# Fitting a minibinder to a greasy patch between two arginines

This site on UDP-N-acetylglucosamine acyltransferase from Actinomycetes poses a mixed chemical problem. Phenylalanines, leucines and a valine form a greasy patch, flanked by arginines and the polar backbone of a strand. A binder has to cover the patch while leaving those polar groups with partners. All structures and binding effects described here are computed, with none measured.

Target sequence: MAKGPTTIGDVTMGRRNTFGPGVVISGPAVIGDDNFFGAYAVIGGRCRQAHQQGAAARRKTGTVGMVGMVGTVGIGSGNYFGEHSVMHAPVGRATVLGDNSSVGAGSLLAHDSCVGSHVTLSVNCTVGGHSVMLDWSGLGIGSSLHPRTVMGHWSFAGMAAVVTRTVGIGHLVVGNPAEFLRLNFEAFVRSGLDSAALAQLREFLDGGNPPPGSNPVSRAVAEFEAATSRTVRNRVLRSWSDIEPARSRDASREVPRDVSHEASREASRDSHD

Starting minibinder: MSLEELLKEMMKDEVYRLLVELLFDNVERFLKNSSDPKAVRRFFEVEVVSIFRSFLIEFRERRR

Co-folded model of the target and the binder:
């Protein structure tokens, strides 16, 4: 039997979790069942901001939601963590991963990020601080999500994409900065949306209004709106009519610019995440 | 089963019929927002073909 992980502080975990060598879990942390942690995964480490303020830095909070404690890492059940993956302790209330999600090798969930269920992060992805990935969303190989952005249900960012704005429900975005390319049909199929849900999704995308009732699409819309009201730094794209390609604005008028300069300006606003 | 037979069966399925209709909506929106012939060609050859192929593969797997 392989040794368990190195645990530090208050760590509570369920059954049938599997750990590769070198796994470290720093509490406070609550972990469910049936998770796999690849070699050298590190859970609950402090980000640079928390380290500079000291281990006893005061937390500004009342009740911690999902995990029930201030400053807690919460991990559900059935998740996969690849080798050298990292999930940071929160600066605020929680850093969260839901159920049946995959965090590829070398990927990072930054402080206070909230990643839902059936989410896929490929190899070398970064979820910026305070960002939200809703259910069935995903990040392709080497893509990154800027701090304080939301990936809606069924959304996806393509390989090496740099996501600087919130991504709408079912949207597939590509590039740097990432822009809408198409709908993420594979997620609709994989998540098993029935004909009634697909009809409502189509109607929502056409008109921009939330569908009525408690079906998967109406729930996804409600969760997306709740997440964006807490998180959004950019305009929220809700329907087809909100999509306008930024590059059509003026490739002929602009001298090519250093992309790192624009990314540096965005990073400096949230450099401590 | 031949490709033609698989396509006919897939189009009888209400879920896949709606997925195809939504794909046509996506194609319509793409064409409204792009005038570059190379971008249009690439969208059809890469994205639309890939999506349609994934529908056929998933539909076939569900029938097993």
């Amino acid at each position: 039997m392989a040794k368990g992980p190195t645990t530090i502080g208050d760590v509570t975990m369920g059954r049938r979790n599997t750990f590769g060598p070198g796994v470290v879990i720093s509490g406070p942390a609550v972990i469910g069942d049936d998770n796999f942690f690849g070699a050298y995964a590190v859970i609950g480490g402090r980000c640079r901001q928390a380290h500079q303020q000291g281990a006893a830095a005061r937390r500004k909070t009342g009740t911690v939601g999902m995990v029930g404690m201030v400053g807690t890492v919460g991990i559900g059940s059935g998740n996969y963590f690849g080798e050298h993956s990292v999930m940071h302790a929160p600066v605020g209330r929680a850093t969260v991963l839901g159920d049946n999600s995959s965090v590829g090798a070398g990927s990072l969930l930054a402080h206070d990020s909230c990643v839902g269920s059936h989410v896929t992060l490929s190899v070398n992805c970064t979820v910026g601080g305070h960002s939200v990935m809703l259910d069935w969303s995903g990040l392709g190989i080497g893509s990154s999500l800027h701090p304080r952005t939301v990936m809606g249900h069924w959304s996806f960012a393509g390989m090496a994409a740099v996501v600087t704005r919130t991504v709408g429900i079912g949207h597939l975005v590509v590039g740097n900065p990432a822009e809408f390319l198409r709908l993420n049909f594979e997620a609709f199929v994989r998540s098993g949306l029935d004909s009634a849900a697909l009809a409502q999704l189509r109607e929502f995308l056409d008109g921009g209004n939330p569908p009525p009732g408690s079906n998967p699409v109406s729930r996804a819309v409600a969760e997306f709106e709740a997440a964006t009201s807490r998180t959004v730094r950019n305009r929220v794209l809700r329907s087809w009519s909100d999509i306008e390609p930024a590059r059509s604005r003026d490739a002929s008028r602009e001298v090519p610019r250093d992309v790192s300069h624009e990314a540096s300006r965005e990073a400096s606003r949230d450099s401590h995440d | 089963m031949s490709l033609e037979e698989l396509l006919k069966e897939m189009m009888k399925d209400e879920v896949y019929r709606l997925l195809v209709e939504l794909l046509f909506d996506n194609v319509e929106r793409f064409l409204k927002n792009s005038s570059d012939p190379k971008a249009v060609r690439r969208f059809f050859e890469v994205e639309v073909v890939s999506i349609f192929r994934s529908f056929l593969i998933e539909f076939r797997e569900r029938r097993r």

Binder residues run from 1 to 64, so every higher number belongs to the target. The binder meets the site with its second and third helices. Each variant is built on and compared with the template, the best design so far, and its substitutions carry forward only if it becomes the new template.

## The hydrophobic patch around Phe185

The first variant has isoleucine in place of Leu19 and tyrosine in place of Phe43. Leu19, on the second helix, rests against Phe188, Val189 and Leu198, while Phe43, on the third, grazes Leu181 and Arg182. Computed binding goes down sharply. Tyr43 meets Leu181, and Ile19 keeps Leu198 but trades Phe188 and Val189 for Phe185. Branching nearer the backbone may fit this spot poorly.

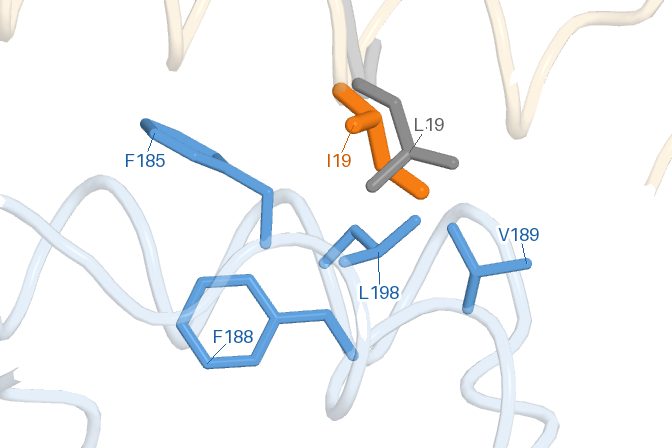
Isoleucine (new, orange) in place of Leu19 (old, gray), with target residues Phe185, Phe188, Val189 and Leu198 in blue. The close-ups each come from a single predicted structure, whose polar contacts are dashed; a bond that most other predictions lack is treated as absent in the text.

Next come phenylalanines in place of Leu22 and Leu23, with proline in place of Glu47. Both leucines touch Phe185, and Leu22 also reaches Leu183, Phe188 and Arg202. Glu47, on the third helix, forms a salt bridge with Arg182. The predicted loss is large. The rings keep the leucines' partners and Phe22 adds Leu205, but the binder shifts and loses the salt bridges from positions 21 and 47. Extra bulk or a proline-distorted helix could be responsible.

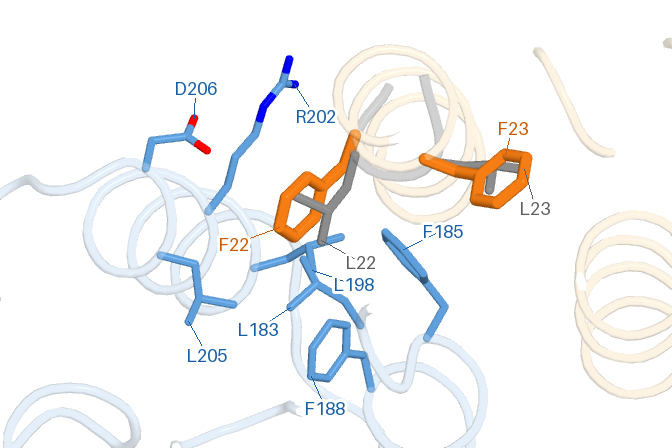
Phenylalanines in place of Leu22 and Leu23, with the target's Leu183, Phe185, Phe188, Arg202 and Leu205.

Another variant puts proline in place of Leu22, at the center of the patch, and tyrosine in place of Arg29, which lies against Trp240. Computed binding falls steeply, and no reliable bound arrangement emerges. Proline lacks the backbone NH that a helix uses for hydrogen bonding, so it may disrupt the main contact helix.

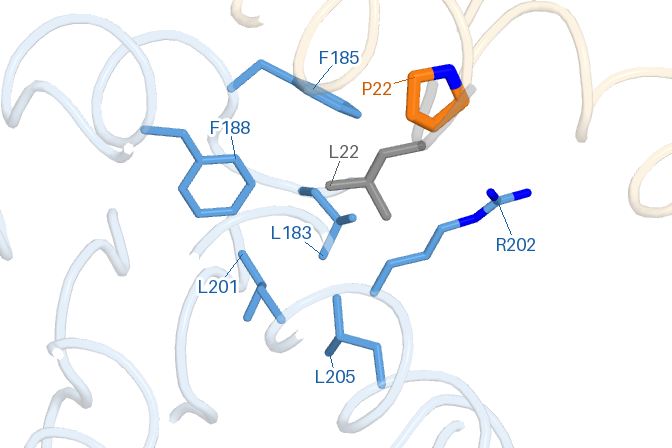
Proline in place of Leu22, overlaid on the template's pose near the target's Leu183, Phe185, Phe188 and Arg202.

Phenylalanine in place of Leu18 comes with tyrosine in place of Phe43 and asparagine in place of Phe55. Leu18 touches Ser195 and Leu198, Phe43 skims the target's strand, and Phe55 covers Phe185 and Val189. The result is a large predicted loss, with the binder's placement uncertain. Removing hydrophobic cover at position 55 is one plausible cause, and crowding at 18 is another.

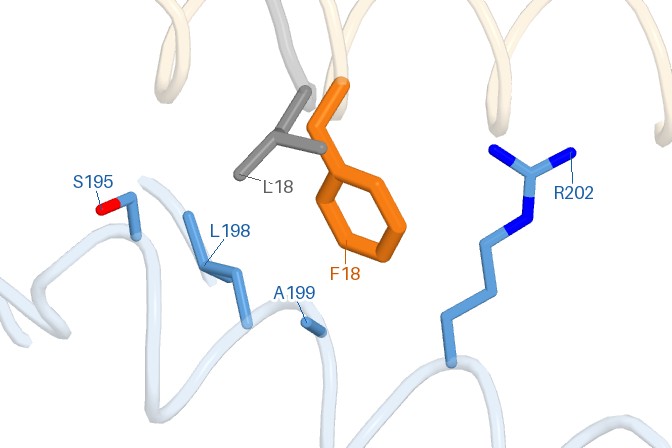
Phenylalanine in place of Leu18, beside the target's Ser195, Leu198, Ala199 and Arg202.

The following variant has aspartate in place of Leu22, isoleucine in place of Phe43 and glutamine in place of Ile51. Leu22 and Ile51 share Phe185, and Ile51 also touches Arg182. Computed binding drops far below the template's, leaving no trustworthy pose. Two hydrophobic contacts have turned polar, and burying such groups probably costs more than the patch repays.

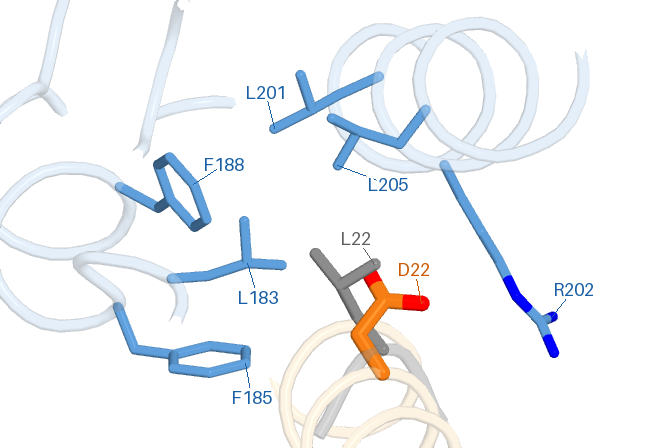
Aspartate in place of Leu22, overlaid on the template's pose among the target's Leu183, Phe185, Phe188 and Arg202.

## The flanking arginines and the strand edge

Histidine in place of Asp25 and glutamine in place of Glu47 change two acids that pair with Arg202 and Arg182, respectively. A large predicted loss follows. His25 lies against Trp240 and Gln47 hydrogen bonds to Arg182, but both salt bridges are gone and Leu19 leaves Val189. This suggests that charge pairing helps on at least one flank.

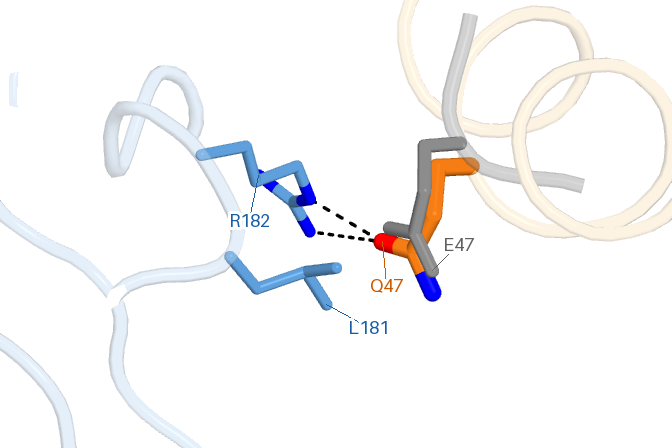
Glutamine in place of Glu47, with the target's Leu181 and Arg182.

Lysine in place of Leu22 is combined with tyrosine in place of Asn26 and lysine in place of Arg62. A turn beyond the central leucine, Asn26 hydrogen bonds to the backbone of Leu183 and touches Arg182, Phe185 and Trp240. Arg62 only brushes Val189 and Gly192. Computed binding goes down heavily, and the binder cannot be placed with confidence. A positive charge in the patch near Arg202 is a likely burden, as is a large ring against the strand.

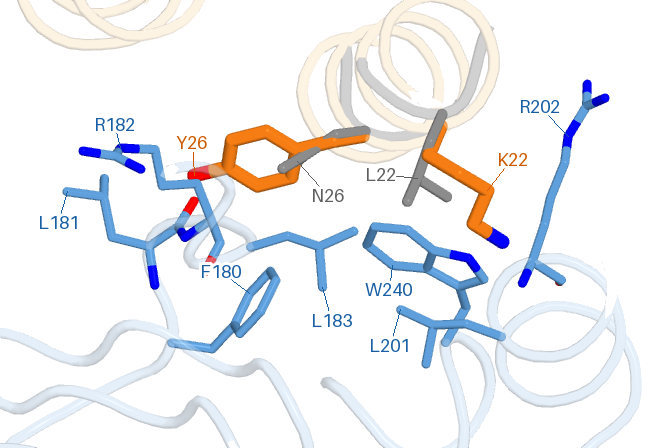
Lysine in place of Leu22 and tyrosine in place of Asn26, overlaid on the template's pose near the target's Arg182, Leu183, Arg202 and Trp240.

Methionine in place of Leu18, serine in place of Asn26 and lysine in place of Glu47 alter the partners of Leu198, the Leu183 backbone and Arg182. Together they bring a large predicted loss. In a shifted pose, Met18 touches Leu198 and Ala199, Ser26 only Trp240, and Lys47 Leu181. Serine may be too short to reach the strand, and lysine cannot form a salt bridge with arginine.

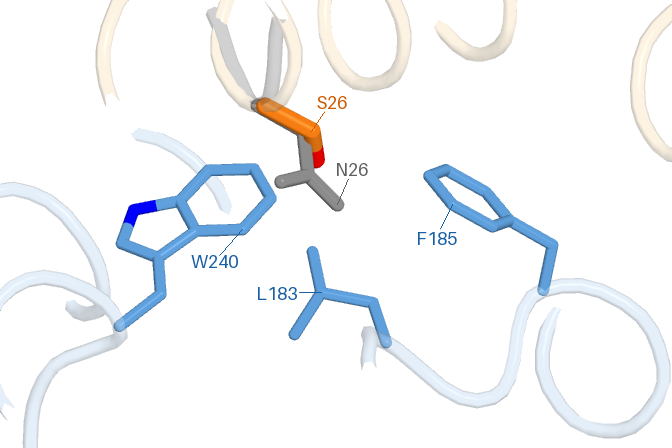
Serine in place of Asn26, with the template overlaid on the new pose beside the target's Leu183, Phe185 and Trp240.

The next combination is glycine in place of Asn26, isoleucine in place of Arg29 and aspartate in place of Glu47, where the old residues face the strand and Trp240. Computed binding declines steeply. Ile29 keeps Trp240 and Asp47 keeps the salt bridge, but the binder shifts and Gly26 makes no bond to Leu183. That missing bond and glycine's weak preference for helices may both contribute.

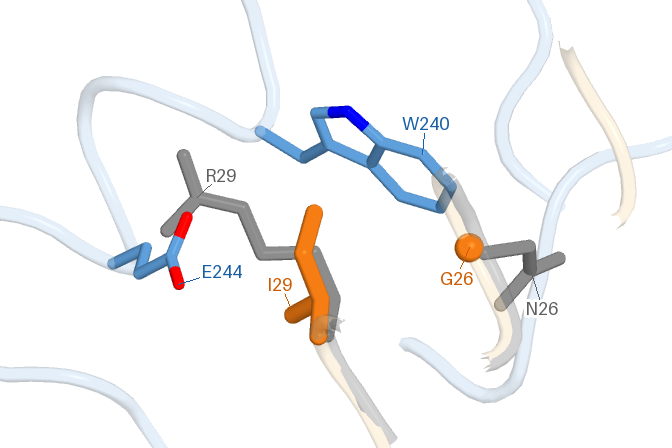
Isoleucine in place of Arg29 and glycine in place of Asn26, with the template overlaid on the new pose near the target's Trp240 and Glu244.

Tyrosine in place of Leu18 and tryptophan in place of Glu47 change contacts on opposite sides of the patch, at Leu198 and Arg182. The predicted loss is large, and the model gives no dependable contacts to explain it. The rings may be too bulky, and an acid facing Arg182 is also gone.

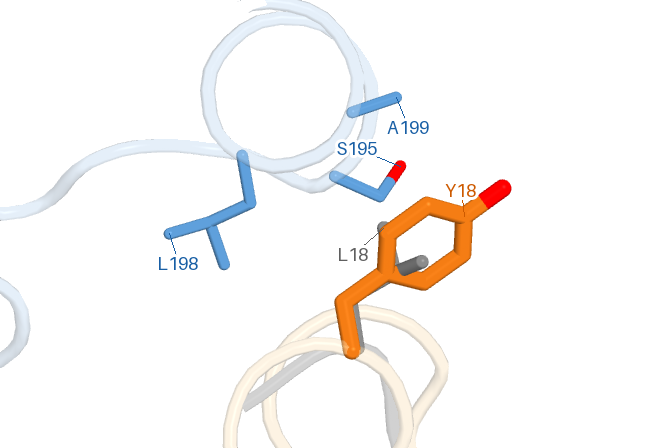
Tyrosine in place of Leu18, near the target's Ser195, Leu198 and Ala199.

## The rim, from Phe180 and Trp240 to Val189

One variant carries arginine in place of Asn33, which touches the loop residue Pro245, and phenylalanine in place of Ser54, which has no lasting target contact. Computed binding goes up, and this becomes the template. The binder shifts and Leu22 leaves Phe188, while Arg33 hydrogen bonds to the backbone of Phe180 and Phe54 covers Glu186 and Val189. Both longer side chains seem to extend the interface, though their separate shares are unknown.

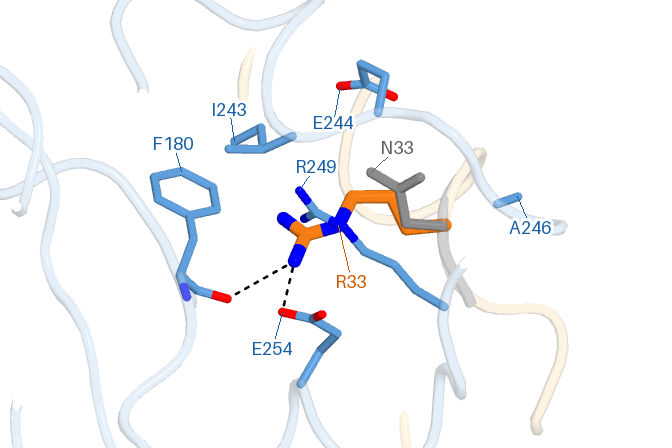
Arginine in place of Asn33, with the earlier binder overlaid on the new pose near the target's Phe180, Ile243 and Glu244.

Onto this template go leucine in place of Asn26, leucine in place of Val46 and isoleucine in place of Glu47. Asn26 and Glu47 still bond to Leu183 and Arg182, while Val46 has no regular partner. Computed binding is essentially unchanged. Leu26 nestles among Phe180, Arg182, Phe185 and Trp240, Ile47 touches Leu181 and Arg182, and both Leu46 and Ile47 reach Val255. Added hydrophobic contact may offset the lost polar bonds, which include Arg33's bond to Phe180.

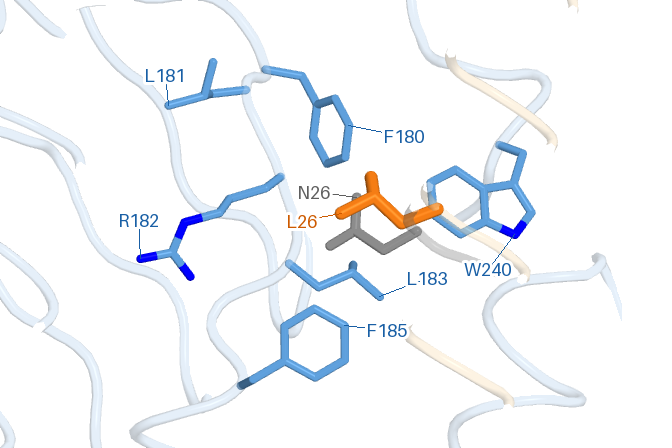
Leucine in place of Asn26, among the target's Phe180, Arg182, Leu183, Phe185 and Trp240.

Arginine in place of Lys32 and asparagine in place of Arg42 accompany glutamine in place of Phe55. Lys32 grazes Ala246, Arg42 skims Val255 and Arg257, and Phe55 sits on Phe185 and Val189. The outcome is a predicted loss. The binder shifts, with Arg32 just reaching Glu244 and Asn42 holding no contact. Gln55 only brushes Phe185, so lost cover over the patch is the likeliest reason.

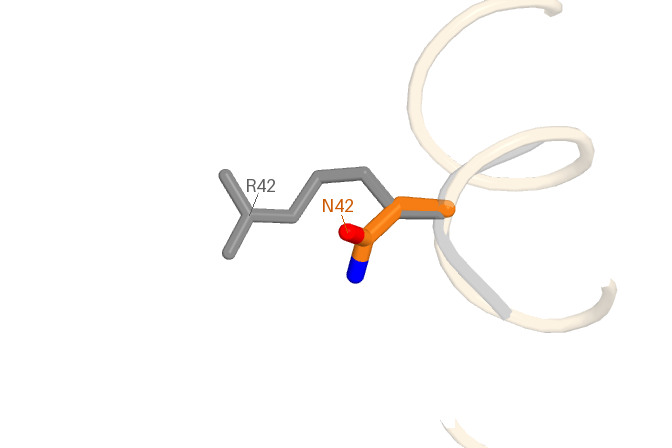
Asparagine in place of Arg42, with the template overlaid on the new pose and no target residue close enough to draw.

Another variant has aspartate in place of Asn26, asparagine in place of Arg29 and glycine in place of Ser50. Asn26 bonds to Leu183 and touches Arg182, it shares Trp240 with Arg29, and Ser50 has no stable contact. A predicted gain makes this the new template. Asp26 keeps the backbone bond and adds packing against Leu183 and Phe185, Asn29 retains Trp240, and Gly50 stays out of contact.

As the binder resettles, Asp25 meets Trp240, Phe43 meets Arg182, and Arg33 adds a hydrogen bond to the Leu181 backbone. A closer fit along the strand, perhaps helped by an acid near Arg182, could explain the gain, but no substitution is isolated.

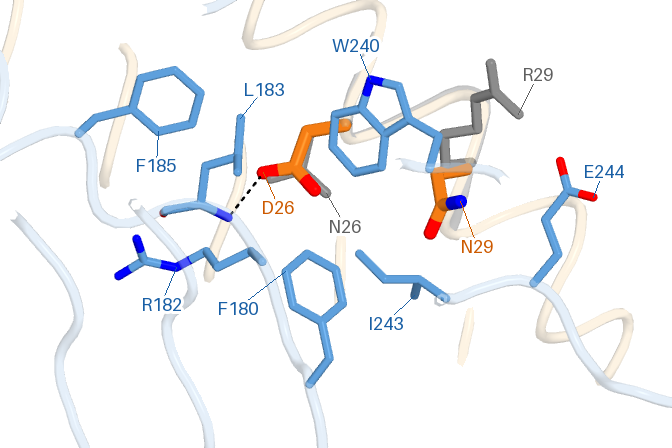
Aspartate in place of Asn26 and asparagine in place of Arg29, with the target's Arg182, Leu183, Phe185 and Trp240.

## Polar contacts at Arg182, Arg202 and Ser195

Leucine in place of Asp25 joins tyrosines in place of Glu47 and Ile51. The acids pair with Arg202 and Arg182, although Asp25 also lies near the like-charged Asp206, and Ile51 touches Arg182 and Phe185. Computed binding goes down markedly. Leu25 rests on Arg202 and Trp240, Tyr47 extends to Val255 and Val259, and Tyr51 hydrogen bonds to Arg182. These contacts apparently cannot repay the lost salt bridges and a shift that parts Asp26 from Phe185 and breaks Arg33's bond to Phe180.

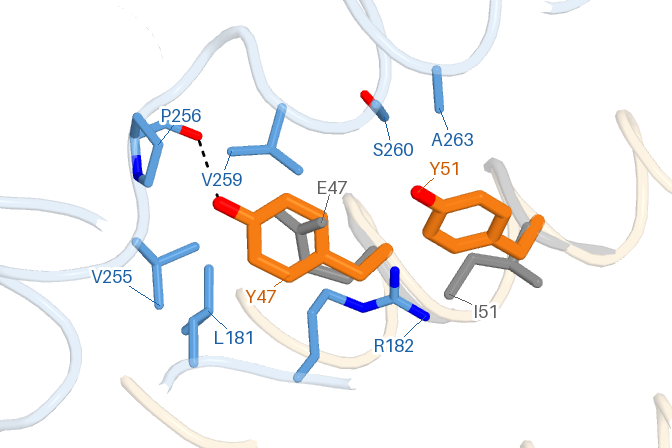
Tyrosines in place of Glu47 and Ile51, with the template overlaid on the new pose near the target's Leu181, Arg182, Val255 and Val259.

Lysine in place of Glu14 and serine in place of Arg62 change residues that hydrogen bond to Ser195 and the Val189 backbone, respectively. Predicted binding holds about level, and the template stays. Both bonds disappear, though Lys14 still touches Ser195 and Leu22 picks up Leu183. Such peripheral bonds may be worth little because water can replace them.

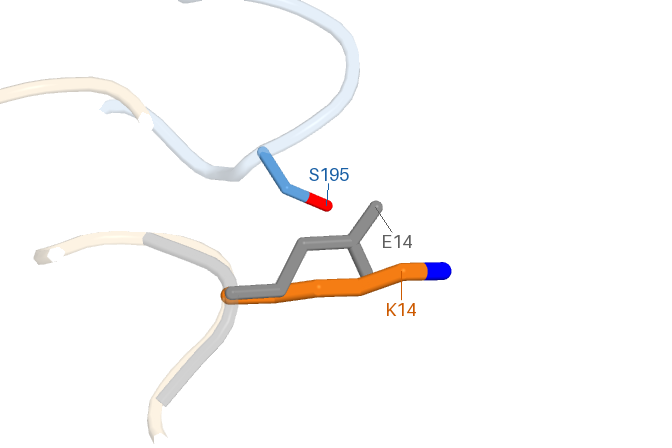
Lysine in place of Glu14, beside the target's Ser195.

## The whole interface

The best design overall combines Arg33 and Phe54 with Asp26, Asn29 and Gly50, for a large predicted gain over the start and a confidently modelled interface.

Final sequence: MSLEELLKEMMKDEVYRLLVELLFDDVENFLKRSSDPKAVRRFFEVEVVGIFRFFLIEFRERRR

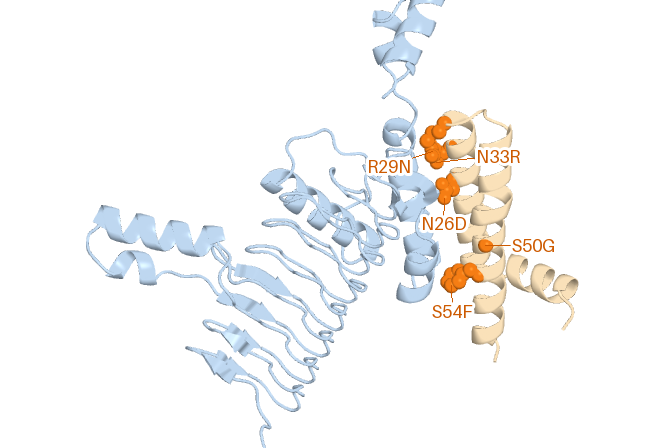
The final complex, with the target pale blue, the binder pale orange and side chains that differ from the start as orange spheres.

The predictions favor a hydrophobic center, with binder leucines at 18, 19, 22 and 23, plus Ile51 and Phe55, covering the target's Phe185, Phe188, Val189 and Leu198. At the rim, they favor the pair of Arg33, reaching the strand backbone, and Phe54, over Val189. Along the strand, position 26 suits aspartate or asparagine bonded to Leu183, while acids at 21 and 25 face Arg202 and one at 47 faces Arg182. Leu26 with Leu46 and Ile47 is a tolerated hydrophobic alternative, and positions 14 and 62 appear permissive.

Because substitutions come in groups, the warnings are inferences. The predictions disfavor charge or extra bulk at 22, aromatic rings at 18, polar residues at 51 and 55, proline in the contact helices, very small residues at 26, and removing the acids at 25 and 47 together.